The starting design is a 94-residue minibinder that lays several strands and their connecting loops against a largely helical surface of its target, the UPF0102 protein SAMN05421659_11636 from Bacillota. All structures and binding effects described here, however plausible, are computed rather than measured.

Target sequence: MALNKRVIGAIWEQAAINYLKNIGYEILETNYRCRIGEIDIIAKDEEYFVFIEVKYRKTSFMGDPFDAINSKKQNTIRKTASYYLLCHNLGENTPCRFDAVGILGITITLIKDAF

Starting binder sequence: SKEKKFLEAEPKKLKKLSDDTVEVSVIAILRDENGKELERKTSNIILKRKKGEEIYKGTLVFAGKIRKVTAAIDKDDNELLVLIPPNVLIFKLN

The binder's Leu81 and Val88 rest on target Trp12, and its Leu83 on target Gln14 and Ala15. Nearby, binder Pro85 and Pro86 meet target Asn18, while binder Asp77 and Glu79 form salt bridges with target Lys58. Each mutant is made from, and compared with, the baseline, meaning the best design so far.

There is reason to expect that phenylalanine in place of Ala72, together with alanine in place of Asp74, makes binding much weaker. On the binder's fifth strand, Ala72 grazes target Val7, Ile8 and Ile11, and Asp74 leans on target Ile8. The mutant has no reliable pose. The ring may crowd the helix, or the aspartate may be missed, but the effects cannot be separated.

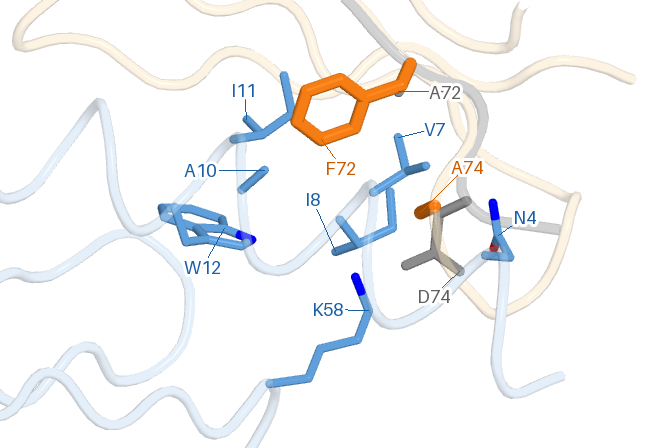
Phe72 and Ala74, laid onto the earlier design's pose near target Val7, Ile8 and Ile11, with old side chains gray, new ones orange and target residues blue. Only one of the repeated predictions is pictured each time, with dashes for its possible hydrogen bonds; the description keeps to bonds found in a majority of the models.

What tyrosine in place of Asp74 does, by prediction, is reduce binding. The aspartate packs against target Ile8, whereas the tyrosine mutant cannot be placed with confidence. A small acidic side chain may suit this spot better than a large ring.

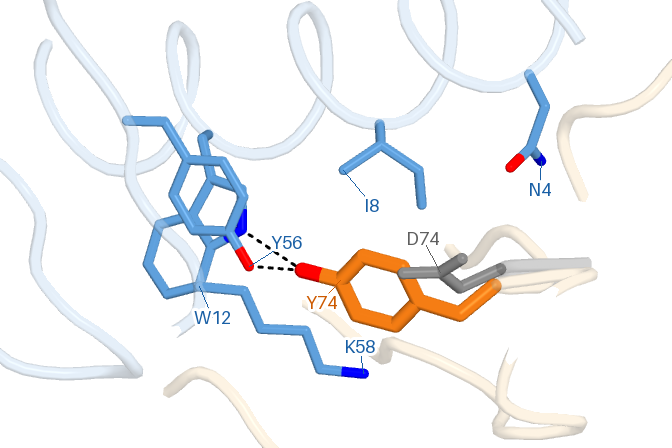
Tyrosine in place of Asp74, with target Ile8, Trp12 and Lys58.

The thing to know about methionine in place of Val88 is that it is predicted to weaken the interaction. Valine, on the seventh strand, sits against target Trp12, and with methionine the binder's position becomes uncertain. Both are nonpolar, so shape probably matters: valine is short, branched and well suited to strands.

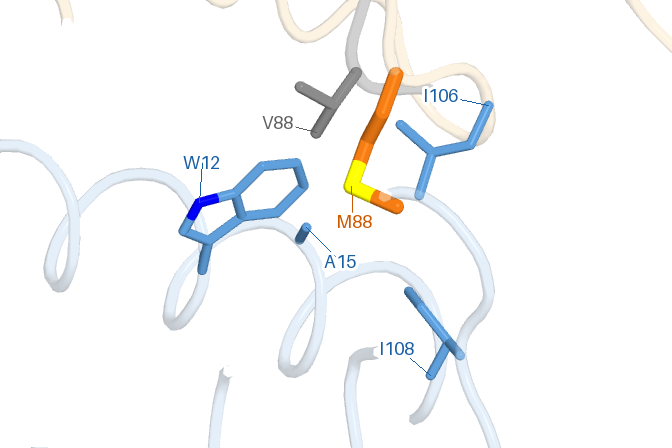
Methionine in place of Val88, with target Trp12, Ala15 and Ile106.

In the mutant with histidine in place of Glu79, the binder's modelled hold is stronger. This sixth-strand position gives up its salt bridge to target Lys58 and keeps no lasting contact, but binder Asp74 now pairs with that lysine. Removing an acid may ease repulsion among the carboxylates gathered there. This mutant becomes the baseline.

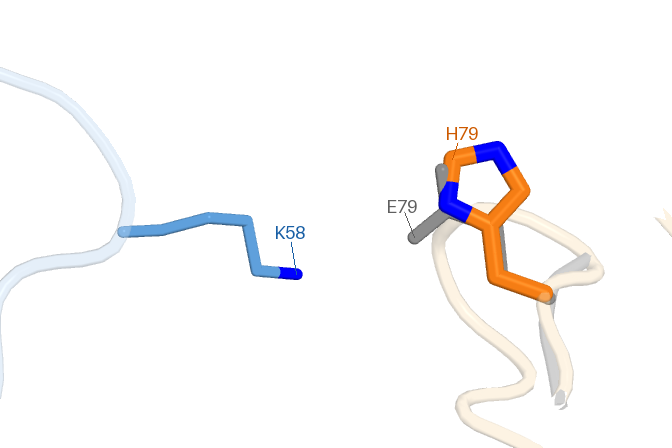
Histidine in place of Glu79, with target Lys58.

Arginine in place of the binder's Lys4 can be expected to make binding neither stronger nor weaker. Either basic side chain reaches from this loop to hydrogen-bond with the backbone of target Asn22, so they appear interchangeable. Lysine stays.

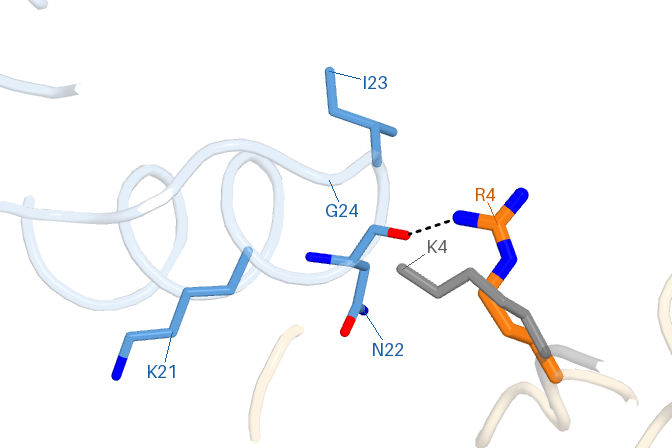
Arginine in place of binder Lys4, with target Asn22 and Ile23.

What alanine in place of Pro86 does, in the model, is boost binding. Like the proline, it packs against target Asn18 and Tyr19. Next door, binder Pro85 trades packing on target Asn18 for a backbone hydrogen bond to it, while binder Ile90 shifts from target Ile106 to Lys58. Losing the rigid ring may let the loop settle more comfortably. Ala86 joins the baseline.

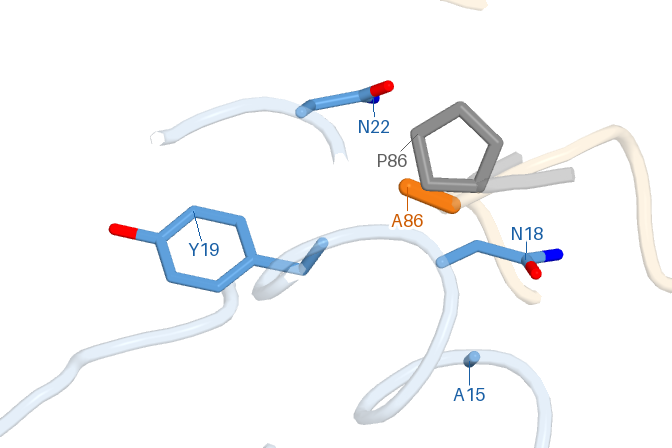
Alanine in place of Pro86, with target Asn18 and Tyr19.

The point about lysine in place of Leu83 is that it is predicted to weaken the interaction greatly. Leucine, on the sixth strand, covers target Gln14 and Ala15, and the lysine mutant finds no dependable pose. Burying a charge against this helix face is probably costly.

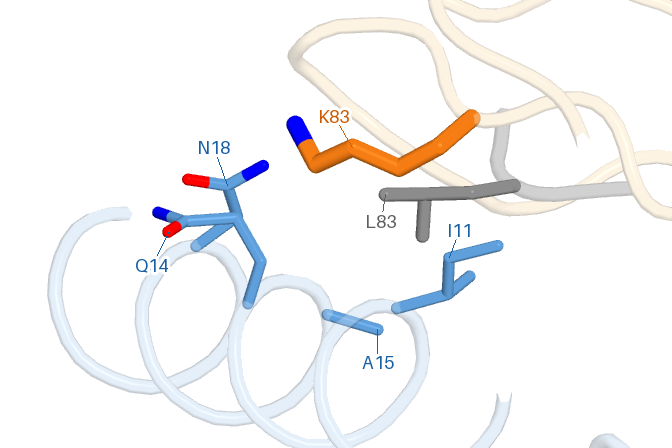
Lysine in place of Leu83, with target Gln14 and Ala15.

With histidine in place of Leu83, the binder's computed hold is much weaker. Histidine still packs on target Gln14 and Ala15 and adds a hydrogen bond to target Asn18. However, binder Pro85 loses its backbone bond to that asparagine, and binder Ala86 leaves target Tyr19. Together with the lysine result, this suggests that the site prefers a nonpolar side chain, so leucine remains.

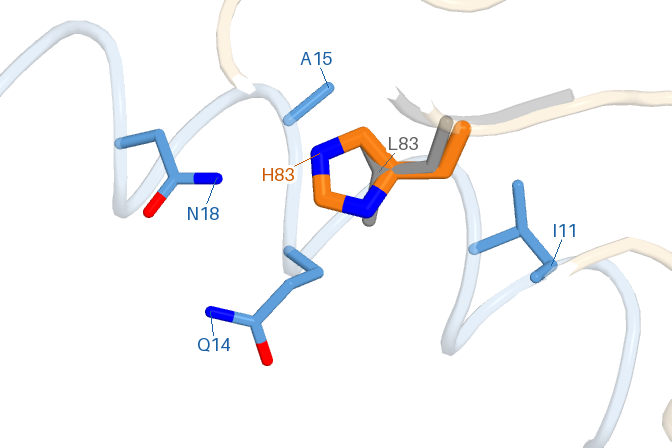
Histidine in place of Leu83, with target Gln14, Ala15 and Asn18.

There is reason to expect that aspartate in place of Pro85, together with leucine in place of Ile90, makes binding much stronger. Asp85 keeps the loop's backbone hydrogen bond to target Asn18 and adds a bond to target Asn22, whose amide is a natural partner for a carboxylate. On the seventh strand, Leu90 rests on the nonpolar target Ile106, whereas Ile90 lay against target Lys58. Either substitution could account for the gain, and both enter the baseline.

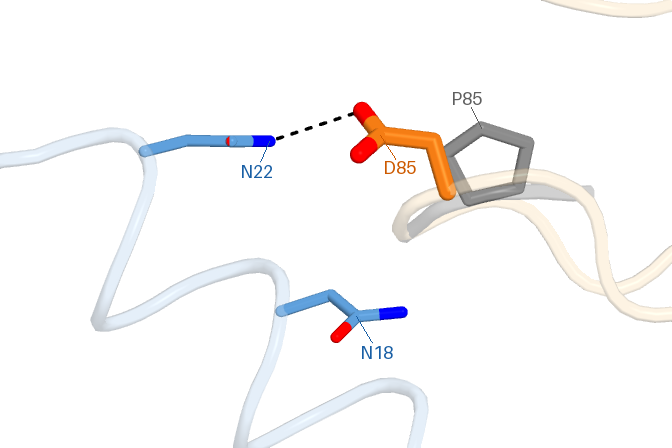
Aspartate in place of Pro85, with target Asn18 and Asn22.

What aspartate in place of Asn44 and tyrosine in place of Lys75 do, basically, is leave predicted binding as it was. Position 44, on the third strand, has no persistent target contact in either form. In its loop, Tyr75 packs on target Asn4 as lysine does, but without the backbone hydrogen bond. Neither substitution is kept.

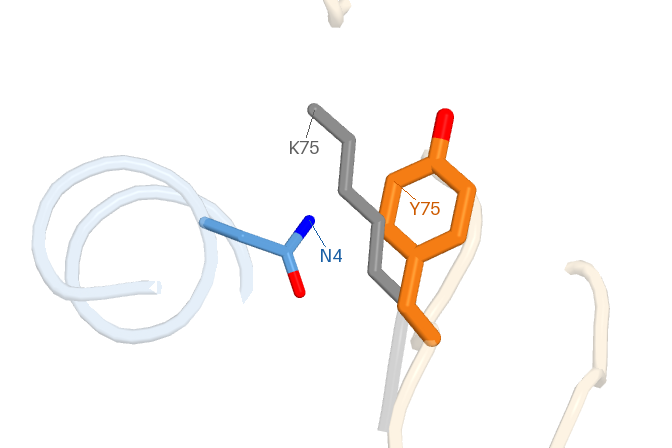
Tyrosine in place of Lys75, with target Asn4.

The thing to know about valine in place of Ala86 is that it weakens the modelled interaction. Valine touches the same target residues, Asn18 and Tyr19, but binder Asp85 loses its hydrogen bond to target Asn22. Since alanine also outperforms proline here, the loop seems to fit best with a small side chain.

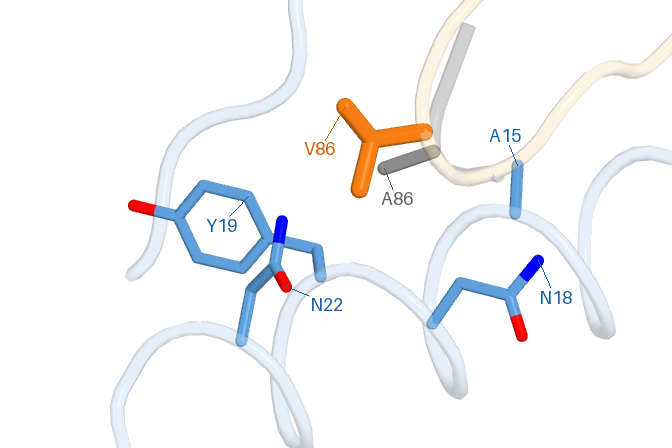
Valine in place of Ala86, with target Asn18, Tyr19 and Asn22.

In the mutant with glutamate in place of Asp76, the predicted hold is essentially unchanged. The longer acid in this loop forms a salt bridge with target Lys58 instead of target Lys5, apparently an even exchange. The baseline keeps aspartate.

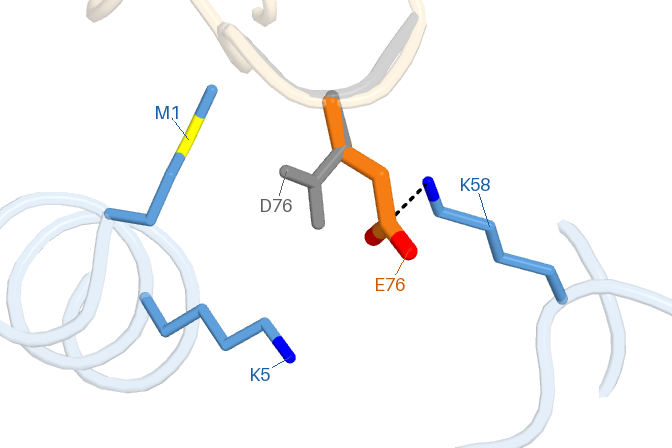
Glutamate in place of Asp76, with target Lys5 and Lys58.

Lysine in place of Leu17, combined with tyrosine in place of Lys75, is expected to make binding neither stronger nor weaker. Position 17, on the first strand, has no steady contact before or after. Tyr75 lies against target Met1 and Asn4, and this packing may offset the lost backbone bond to the asparagine. The pair is set aside.

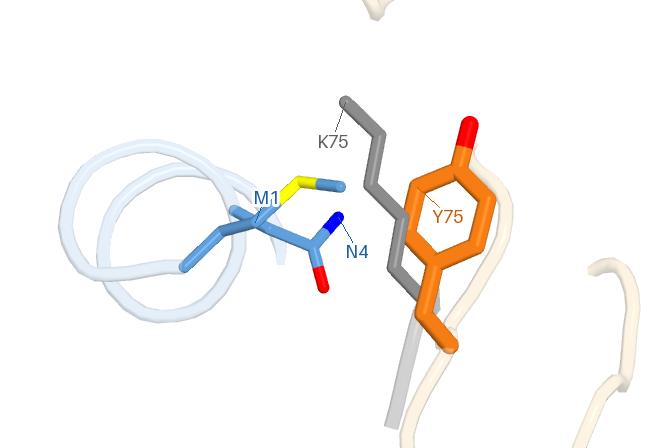
Tyrosine in place of Lys75, with target Met1 and Asn4.

What tyrosine in place of Lys75 does on its own is leave computed binding about as it was. Here the ring touches only target Met1, giving up lysine's contacts with target Asn4. Its varying partners across these mutants suggest a loose, tolerant edge of the interface. Lysine is retained.

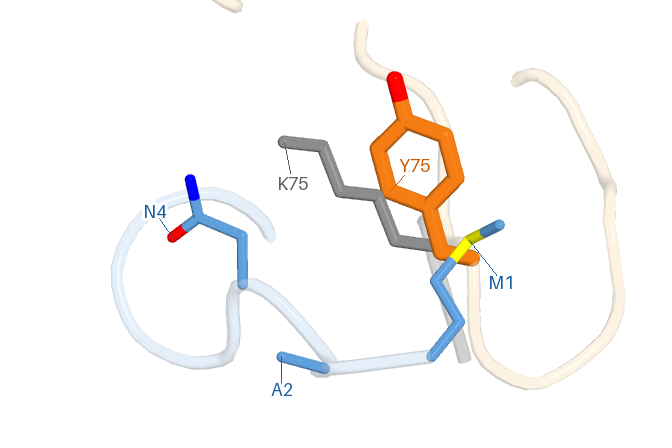
Tyrosine in place of Lys75, with target Met1, Ala2 and Asn4.

The point about arginine in place of binder Lys4, paired with leucine in place of Ile27, is that it leaves the predicted interaction alone. In this baseline the lysine only brushes target Asn22, Ile23 and Gly24. Arginine packs on target Ile23, probably too peripheral a contact to matter, and neither second-strand residue at position 27 engages the target steadily. The baseline stands.

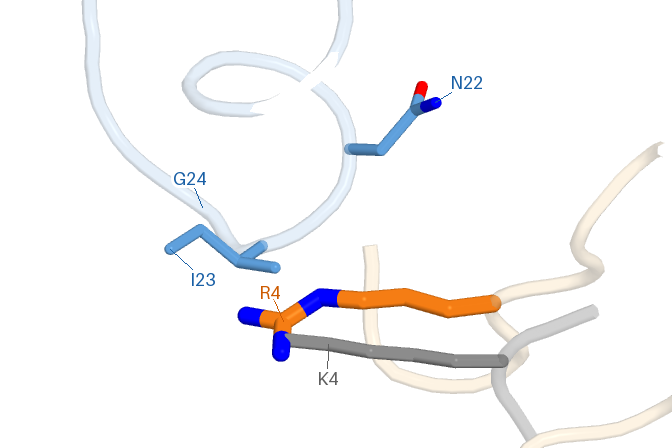
Arginine in place of binder Lys4, with target Asn22, Ile23 and Gly24.

With lysine in place of Thr70, the binder's modelled hold is about the same. Threonine, on the fifth strand, makes no regular target contact, and the longer lysine merely skims target Ile11, which seems to add little. Threonine stays.

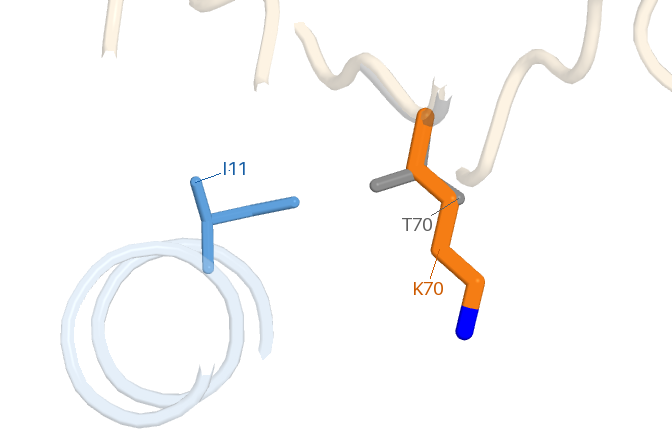
Lysine in place of Thr70, with target Ile11.

The best design overall therefore carries His79, Asp85, Ala86 and Leu90. It is predicted to bind much more strongly than the starting design, and its interface is modelled with confidence.

Final binder sequence: SKEKKFLEAEPKKLKKLSDDTVEVSVIAILRDENGKELERKTSNIILKRKKGEEIYKGTLVFAGKIRKVTAAIDKDDNHLLVLIDANVLLFKLN

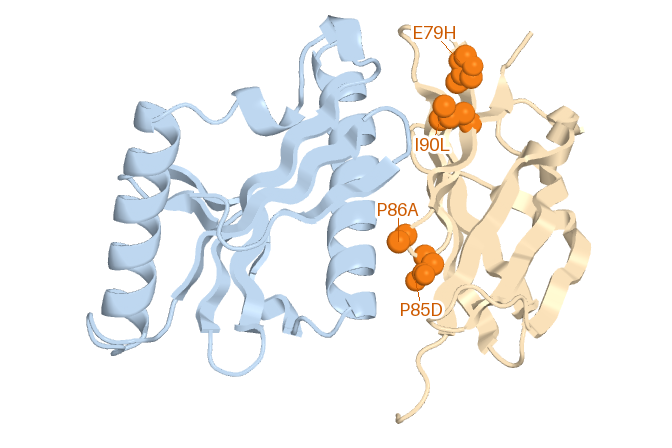
The whole final complex, with the target pale blue, the binder pale orange and the side chains that differ from the start as orange spheres.

Against this target, the predictions favor a compact nonpolar center: binder Leu81 on target Ile8 and Trp12, Leu83 on target Gln14 and Ala15, and a short, branched Val88 on target Trp12. Beside it, they favor a small residue at binder position 86, facing target Asn18 and Tyr19. They also support the pairing of Asp85, hydrogen-bonded to target Asn18 and Asn22, with Leu90 on target Ile106.

At the other end, binder Glu54 and the backbones of Ile73 and Lys75 hydrogen-bond to target Asn4, and binder Ile55 covers target Val7. Binder Asp74 and Asp77 meet target Lys58, and Asp76 meets target Lys5, while histidine is preferred to a further acid at position 79. The substitutions tried at binder positions 4, 70, 75 and 76 make little predicted difference. The predictions discourage lysine or histidine at 83, methionine at 88, proline or valine at 86, tyrosine at 74, and the combination of Phe72 with Ala74.